The target is a manganese transport regulator from an unclassified Paenibacillus.

Target sequence: MKLSPTMEDYLETVFLLSQEGAGARLSDIADKVGVTKASANRAVATLSSLRLVQKEHYKEIHLTPEGLAYANRIVHKHEVIKQFFMNVLLVDADIAEQDACMIEHVISSDSVRAMQQFVTNTPASNAPRSIRTNPNAD

Starting binder: SSARERRKRKVIRILIRLLIRVARRNPNNPELVSRIARIFIRIIVRVLRQDDDDDADDADADDDD

Predicted structure:
Amino acid sequence: MKLSPTMEDYLETVFLLSQEGAGARLSDIADKVGVTKASANRAVATLSSLRLVQKEHYKEIHLTPEGLAYANRIVHKHEVIKQFFMNVLLVDADIAEQDACMIEHVISSDSVRAMQQFVTNTPASNAPRSIRTNPNAD
Amino acid sequence: SSARERRKRKVIRILIRLLIRVARRNPNNPELVSRIARIFIRIIVRVLRQDDDDDADDADADDDD
Repeated sequence: MKLSPTMEDYLETVFLLSQEGAGARLSDIADKVGVTKASANRAVATLSSLRLVQKEHYKEIHLTPEGLAYANRIVHKHEVIKQFFMNVLLVDADIAEQDACMIEHVISSDSVRAMQQFVTNTPASNAPRSIRTNPNAD
Repeated sequence: SSARERRKRKVIRILIRLLIRVARRNPNNPELVSRIARIFIRIIVRVLRQDDDDDADDADADDDD
């Protein structure tokens, strides 16, 4: 199953808002995504039809186990990309966060694995020590 | 959709800008630059070839924003 980037944003938003055991409220989803409640409601209905979320009384939306697994994969991509930009490319954390948000929905899992393996396996030759190049170098 | 095309362009511009930055900050490590470039090129190629990744989306959620 593969969601569009927009639907992945909705699912990730439900994940972020529903931490600590409470469900996400529809109005908070709409506000965080920057859309109307009607648009957020239609997106939630689509996610529910795909069995990724469950809509409860009192406007709370909860992730199903499958929805949680999907959202965790999106969050994992986000974190790998962010860490690669910060630690290997030395991009400022705020910029790395913004750039990761743009890329996470369009990057393949193979590329994410390459980024992750690159970071975890770069103590060897040509390691990123040159990224912290000597300030004394002319 | 036009939103998808704008996202593609933004992603490509971000990756190109970052690759130029990596090259400028690591003039003595062409192997590192090459490894990073290969990752970025793979992403760019995928972005350019996925016109039809398209949407099981809710009809009104993404195209205008």

Every structure and every effect on binding described here is a computed prediction, not a measurement.

## Mutant 1: R7E, R35H, D58P

When R7E, R35H and D58P are introduced into the starting design, predicted binding declines. In the starting binder, Arg7 of helix 1 hydrogen-bonds to the backbone of target Met102, Arg35 of helix 2 rests against target Phe118, and Asp58 forms a salt bridge with target Arg42. The mutant cannot be placed reliably. Reversing, shortening or removing these charged side chains could each contribute.

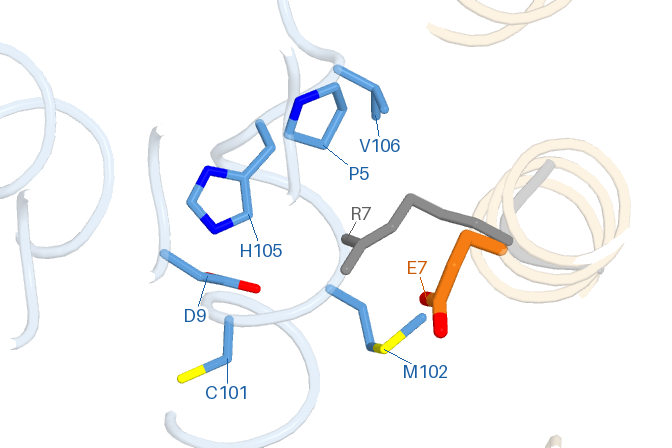
R7E overlaid on the earlier pose near target Asp9 and Met102, with the old side chain gray, the new one orange and target residues blue. The close-ups each come from a single predicted structure, whose polar contacts are dashed; the text goes by what most predictions agree on, which may be fewer bonds.

## Mutant 2: I36M, I43M, A56V

Swapping in I36M, I43M and A56V is expected to leave a weaker binder. On binder helix 2, Ile36 lies against target Phe84, Leu89 and Phe118, and Ile43 against target Ile107; Ala56 has no lasting partner. No dependable pose emerges. Methionine remains hydrophobic, but its flexible chain may fit these sites less well than branched isoleucine.

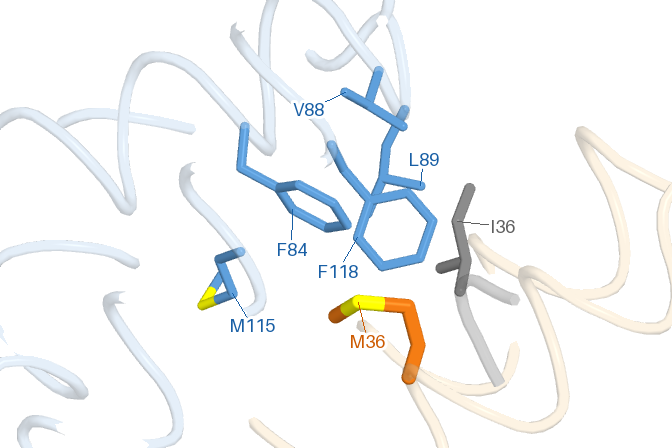
I36M with target Phe84, Leu89 and Phe118.

## Mutant 3: A3R, L32F

With A3R and L32F, predicted binding improves. Binder Leu32 touches only target Phe118, whereas Phe32 also reaches Val88. Neither alanine nor arginine holds a steady contact at position 3. Elsewhere, binder Val11 gains target Met102 and binder Leu18 loses target Leu89. The broader ring plausibly covers more hydrophobic surface, though its effect is not isolated. This mutant becomes the working design.

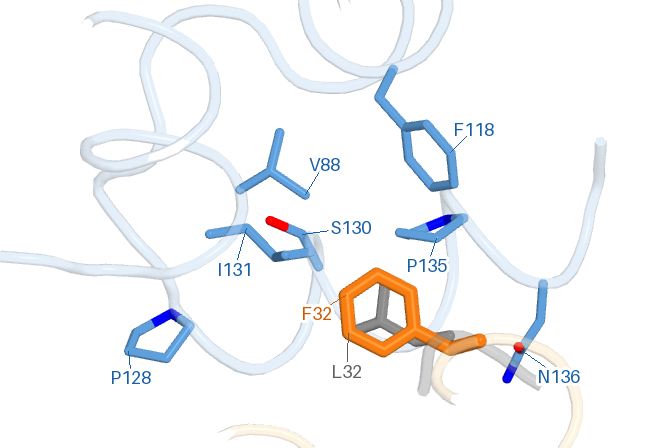
L32F with target Val88 and Phe118.

## Mutant 4: R7M, K10R, F32I, D63E

The R7M, K10R, F32I, D63E mutant probably binds far worse. In the working design, binder Arg7 forms a salt bridge with target Asp9 and, like Lys10, leans on target Met102; binder Asp63 has no stable contact. The mutant's position is unresolved. Methionine cannot form that salt bridge and isoleucine lacks the ring of Phe32, so either loss could matter.

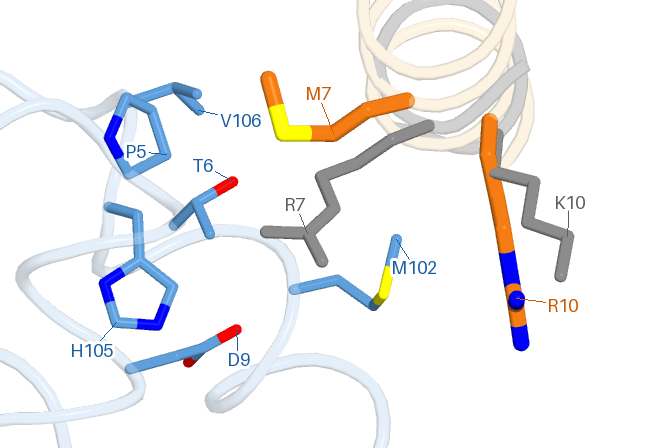
R7M and K10R with target Asp9 and Met102.

## Mutant 5: F32Q, R42Q

F32Q with R42Q, compared with the working design, is predicted to reduce affinity sharply. Binder Phe32 spans target Val88 and Phe118, while binder Arg42 only grazes target Asp110, Ser111 and Ala114. The mutant has no trustworthy pose. A polar amide facing hydrophobic partners is the likelier liability, although the two replacements are not separated.

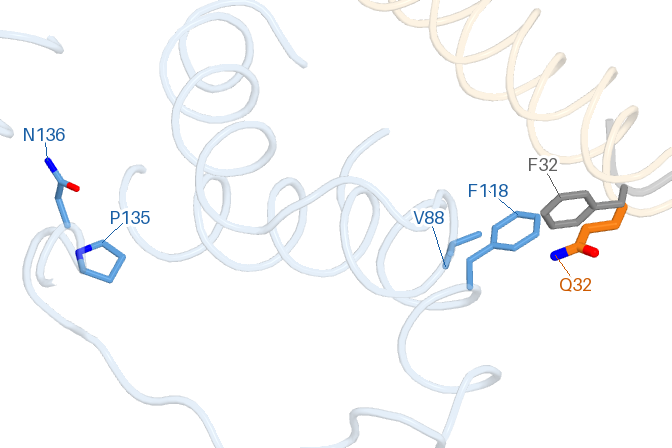
F32Q with target Val88 and Phe118.

## Mutant 6: R35N, I39V, I43E

When R35N, I39V and I43E enter the working design, predicted binding falls steeply. All lie on binder helix 2, where Arg35 meets target Phe118, Ile39 meets Ala114, Met115 and Phe118, and Ile43 meets Ile107. No reliable complex results. Two side chains shorten and a carboxylate arrives at a hydrophobic site, where shedding its water would presumably be costly.

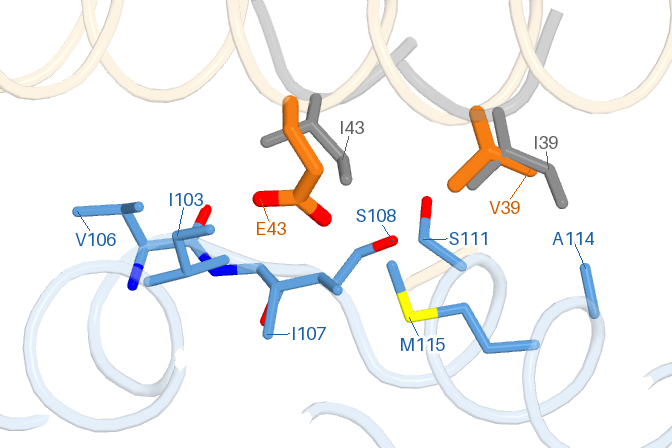
I39V and I43E overlaid on the earlier pose near target Ile107, Ala114 and Met115.

## Mutant 7: L18M

Swapping in L18M is expected to leave an equally good binder. Leu18, on binder helix 1, touches target Phe85, and the longer methionine adds Leu89 and Val91. Binder Arg7 also gains contact with target Val106, and binder Gln50 hydrogen-bonds to that residue's backbone. The added contacts bring no clear benefit, suggesting that either hydrophobic chain serves here. Leu18 stays.

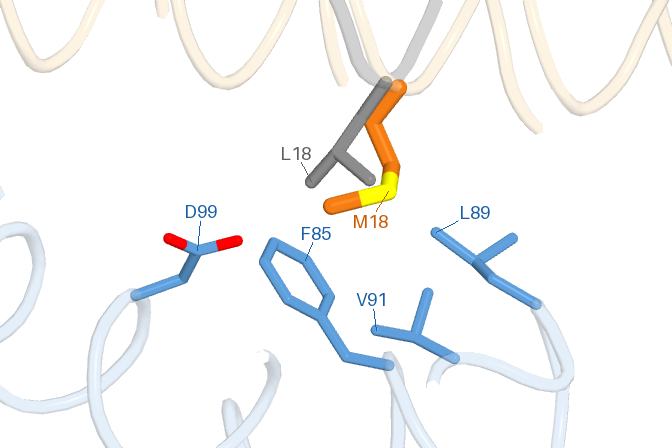
L18M with target Phe85, Leu89 and Val91.

## Mutant 8: V11F, I43M

With V11F and I43M, predicted binding deteriorates greatly. Binder Val11 nestles among target Met102, Ile103 and Val106, with binder Ile43 against neighboring target Ile107. The mutant cannot be positioned with confidence. A phenyl ring may overcrowd the valine's site, but I43M also appears in the weakened mutant 2 and could share responsibility.

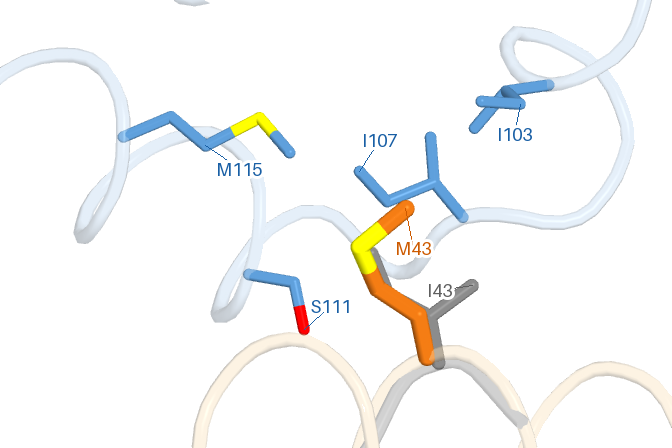
I43M overlaid on the earlier pose near target Ile103 and Ile107.

## Mutant 9: V47S

The V47S mutant probably binds better. Val47, on binder helix 2, touches Val106 in a target loop, whereas the smaller, polar serine has no persistent partner in this model. Binder Ile36 and Phe40 also lose contact with target Leu89. The gain belongs to this single replacement, yet the contacts do not explain it. Ser47 is carried forward.

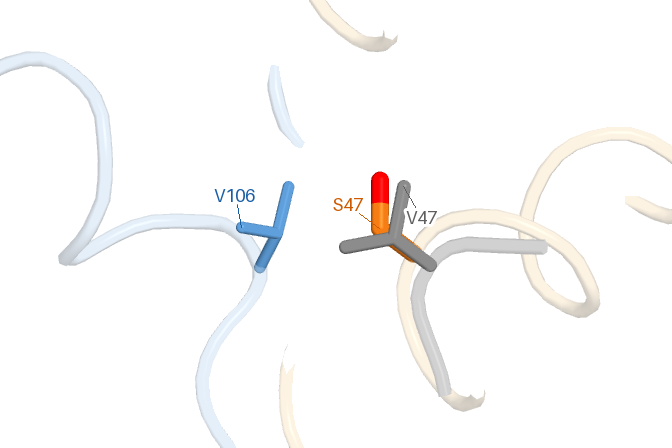
V47S with target Val106.

## Mutant 10: I20T, N29D, R42S, R46Y

The combination of I20T, N29D, R42S and R46Y is predicted to enhance affinity. Binder Arg46 hydrogen-bonds to the backbone of target Val106 but sits near the like charge of target Lys2. Tyr46 gives up that bond and lies along target Val106, Ile107 and Ser108. Binder Ser42 merely brushes target Ser111, and positions 20 and 29 remain without steady partners.

Elsewhere, binder Arg17 gains a salt bridge to target Asp99, Ile36 regains target Leu89, and Val11 loses target Met102. No single replacement can be credited, and all four join the working design.

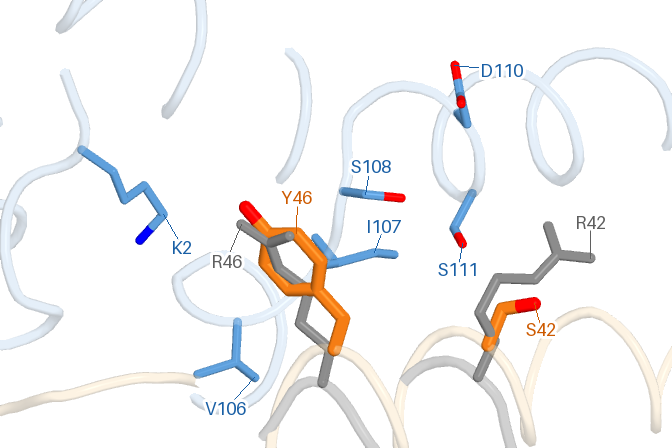
R46Y and R42S with target Lys2, Val106, Ile107, Ser108 and Ser111.

## Mutant 11: V11I, S42R, D52A, D62E

When V11I, S42R, D52A and D62E are introduced, predicted binding declines sharply. Binder Ile11 keeps target Val106 but trades Ile103 for Met102. The restored Arg42 only skims the target, and positions 52 and 62 lack steady contacts before and after. Binder Phe40 loses target Phe84, while Ile43 gains target Ile103. The extra bulk at position 11 may disturb the hydrophobic fit, although these modest changes hardly explain so large a drop.

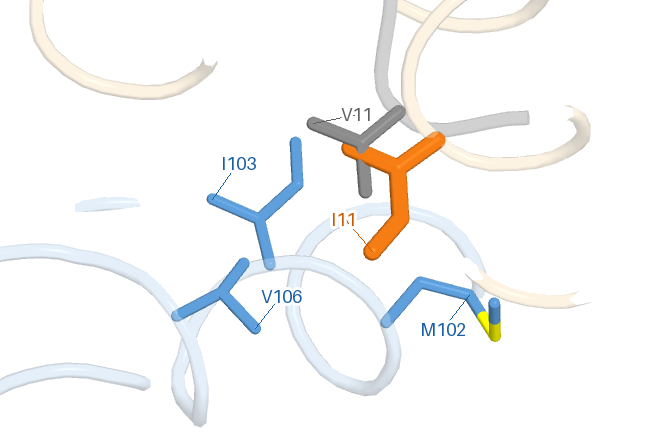
V11I with target Met102, Ile103 and Val106.

## Mutant 12: V11I, Y46R, D52P

Swapping in V11I, Y46R and D52P is expected to weaken the binder. The pose shifts: binder Ile11 retains only target Val106, and Arg46 only target Ser108. Binder Ser47, which touches target Val106 in the current working design, loses that contact. Pro52 has no steady partner but could distort binder helix 3. Both mutants carrying Ile11 fare worse, which casts suspicion on it without isolating it.

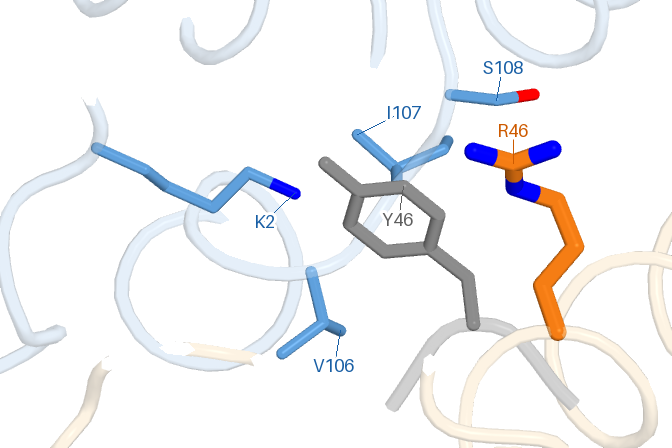
Y46R with target Lys2, Val106, Ile107 and Ser108.

## Mutant 13: R4S, D57E, D62E

With R4S, D57E and D62E, predicted binding improves. None of these binder positions, in helix 1, helix 3 and the tail respectively, contacts the target steadily before or after. Binder Val11 regains target Met102, but the contacts otherwise offer no explanation, and the effect may be indirect. All three replacements are kept.

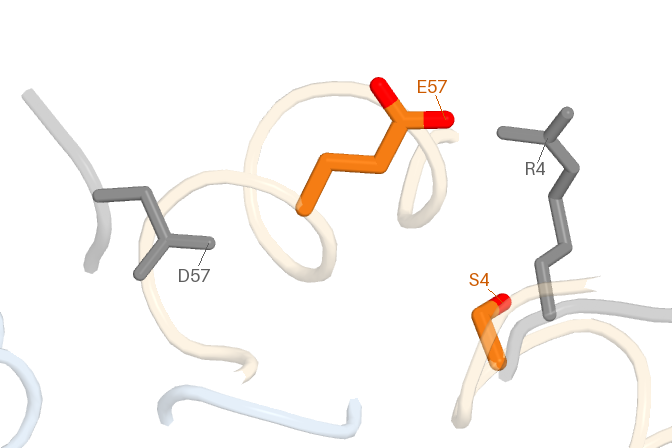
D57E and R4S, with the old binder overlaid on the new pose and no target residue close enough to draw.

## Mutant 14: N28G, I36V

The N28G, I36V mutant probably binds about equally. Binder position 28, in a loop, has no stable target contact in either form. Val36 keeps target Leu89 but no longer reaches Phe84 or Phe118. The site apparently tolerates a smaller branched side chain, perhaps because neighboring binder residues also cover those rings. The working design is unchanged.

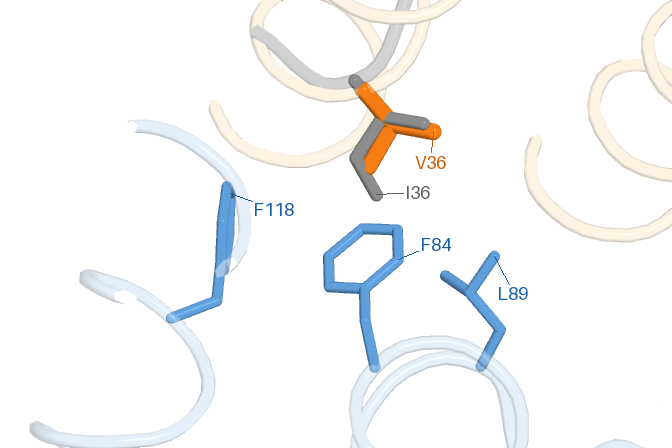
I36V with target Phe84, Leu89 and Phe118.

## Mutant 15: Y46R

Y46R alone, compared with the working design, is predicted to preserve affinity. Like tyrosine, binder Arg46 lies along target Val106, Ile107 and Ser108. It recovers the hydrogen bond to the Val106 backbone, perhaps offset by repulsion from target Lys2, and binder Ile43 gains target Ile103. Position 46 is therefore unlikely to explain mutant 10 or 12 by itself. Tyr46 stays.

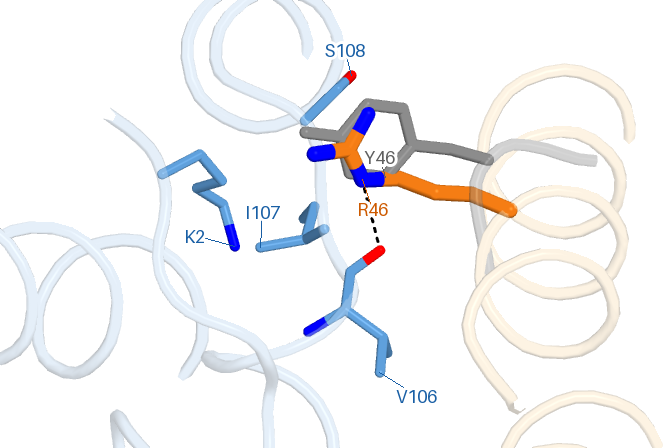
Y46R with target Lys2 and the Val106 to Ser108 stretch.

## Mutant 16: S42D, I43F, Y46W, A56L

When S42D, I43F, Y46W and A56L are introduced, predicted binding drops heavily. Binder Ile43 and Tyr46 both rest on the target loop around Ile107, while Ser42 is marginal and Ala56 has no steady partner. No credible pose is found. Two enlarged side chains may crowd the loop, and binder Asp42 could be repelled by target Asp110.

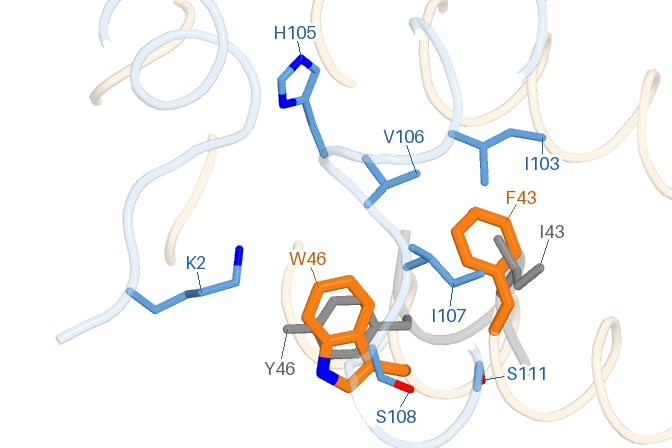
Y46W and I43F with target Val106, Ile107 and Ser108.

## Mutant 17: I36F, I39G

Swapping in I36F and I39G is expected to leave a much weaker binder. Binder Ile36 and Ile39 together cover target Phe84, Leu89, Ala114, Met115 and Phe118. The mutant's placement is uncertain. Glycine removes a hydrophobic side chain and tends to destabilize helices, while phenylalanine may be too bulky for a site that accepts isoleucine or valine. The working design stands.

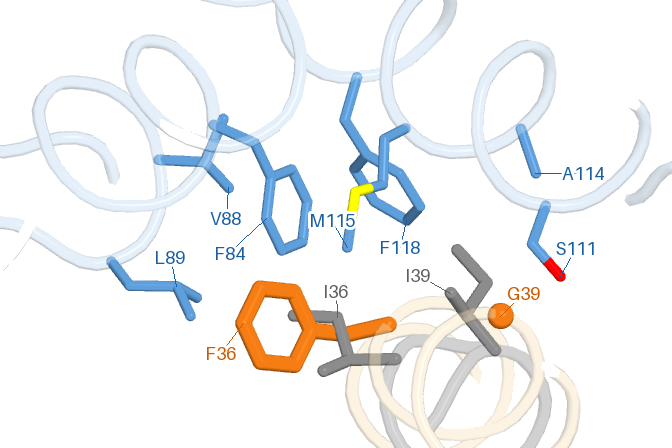
I39G and I36F overlaid on the earlier pose near target Phe84, Leu89, Met115 and Phe118.

## What the target asks of a binder

The best design is mutant 13, which carries A3R, R4S, I20T, N29D, L32F, R42S, R46Y, V47S, D57E and D62E. It has a confidently modelled interface and is predicted to bind far better than the start.

Final binder: SSRSERRKRKVIRILIRLLTRVARRNPNDPEFVSRIARIFISIIVYSLRQDDDDDAEDADAEDDD

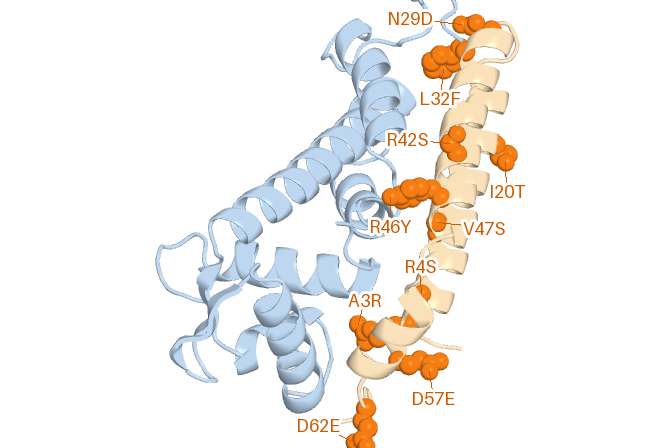
The final complex, with the target pale blue, the binder pale orange and side chains that differ from the start as orange spheres.

The predictions favor two binder helices presenting a hydrophobic face. On helix 1, Val11, Ile14 and Leu15 cover the target's Met102, Ile103 and Val106, while Leu18 and Val22 meet its Phe85 and Leu89. On helix 2, Phe32, Ile36, Ile39 and Phe40 cover the patch around target Phe84, Val88, Met115 and Phe118, and Ile43 and Tyr46 follow the loop at target Ile107.

Polar contacts border this face. Binder Arg7 and Arg17 pair with target Asp9 and Asp99, and binder Arg3 and Arg21 hydrogen-bond to the backbone of target Val33 and Leu90. Binder Gln50 and Asp52 hydrogen-bond near the target's N-terminus.

The favored binder side chains are valine at 11, phenylalanine at 32, isoleucine or valine at 36, isoleucine at 39 and 43, and serine over valine at 47. Position 18 accepts leucine or methionine, and position 46 tyrosine or arginine. The predictions discourage removing Arg7 or Arg35, enlarging positions 11, 36 or 43, shrinking 39, and putting polar groups at 32 or 43, although each of these warnings rests on mutants with several replacements.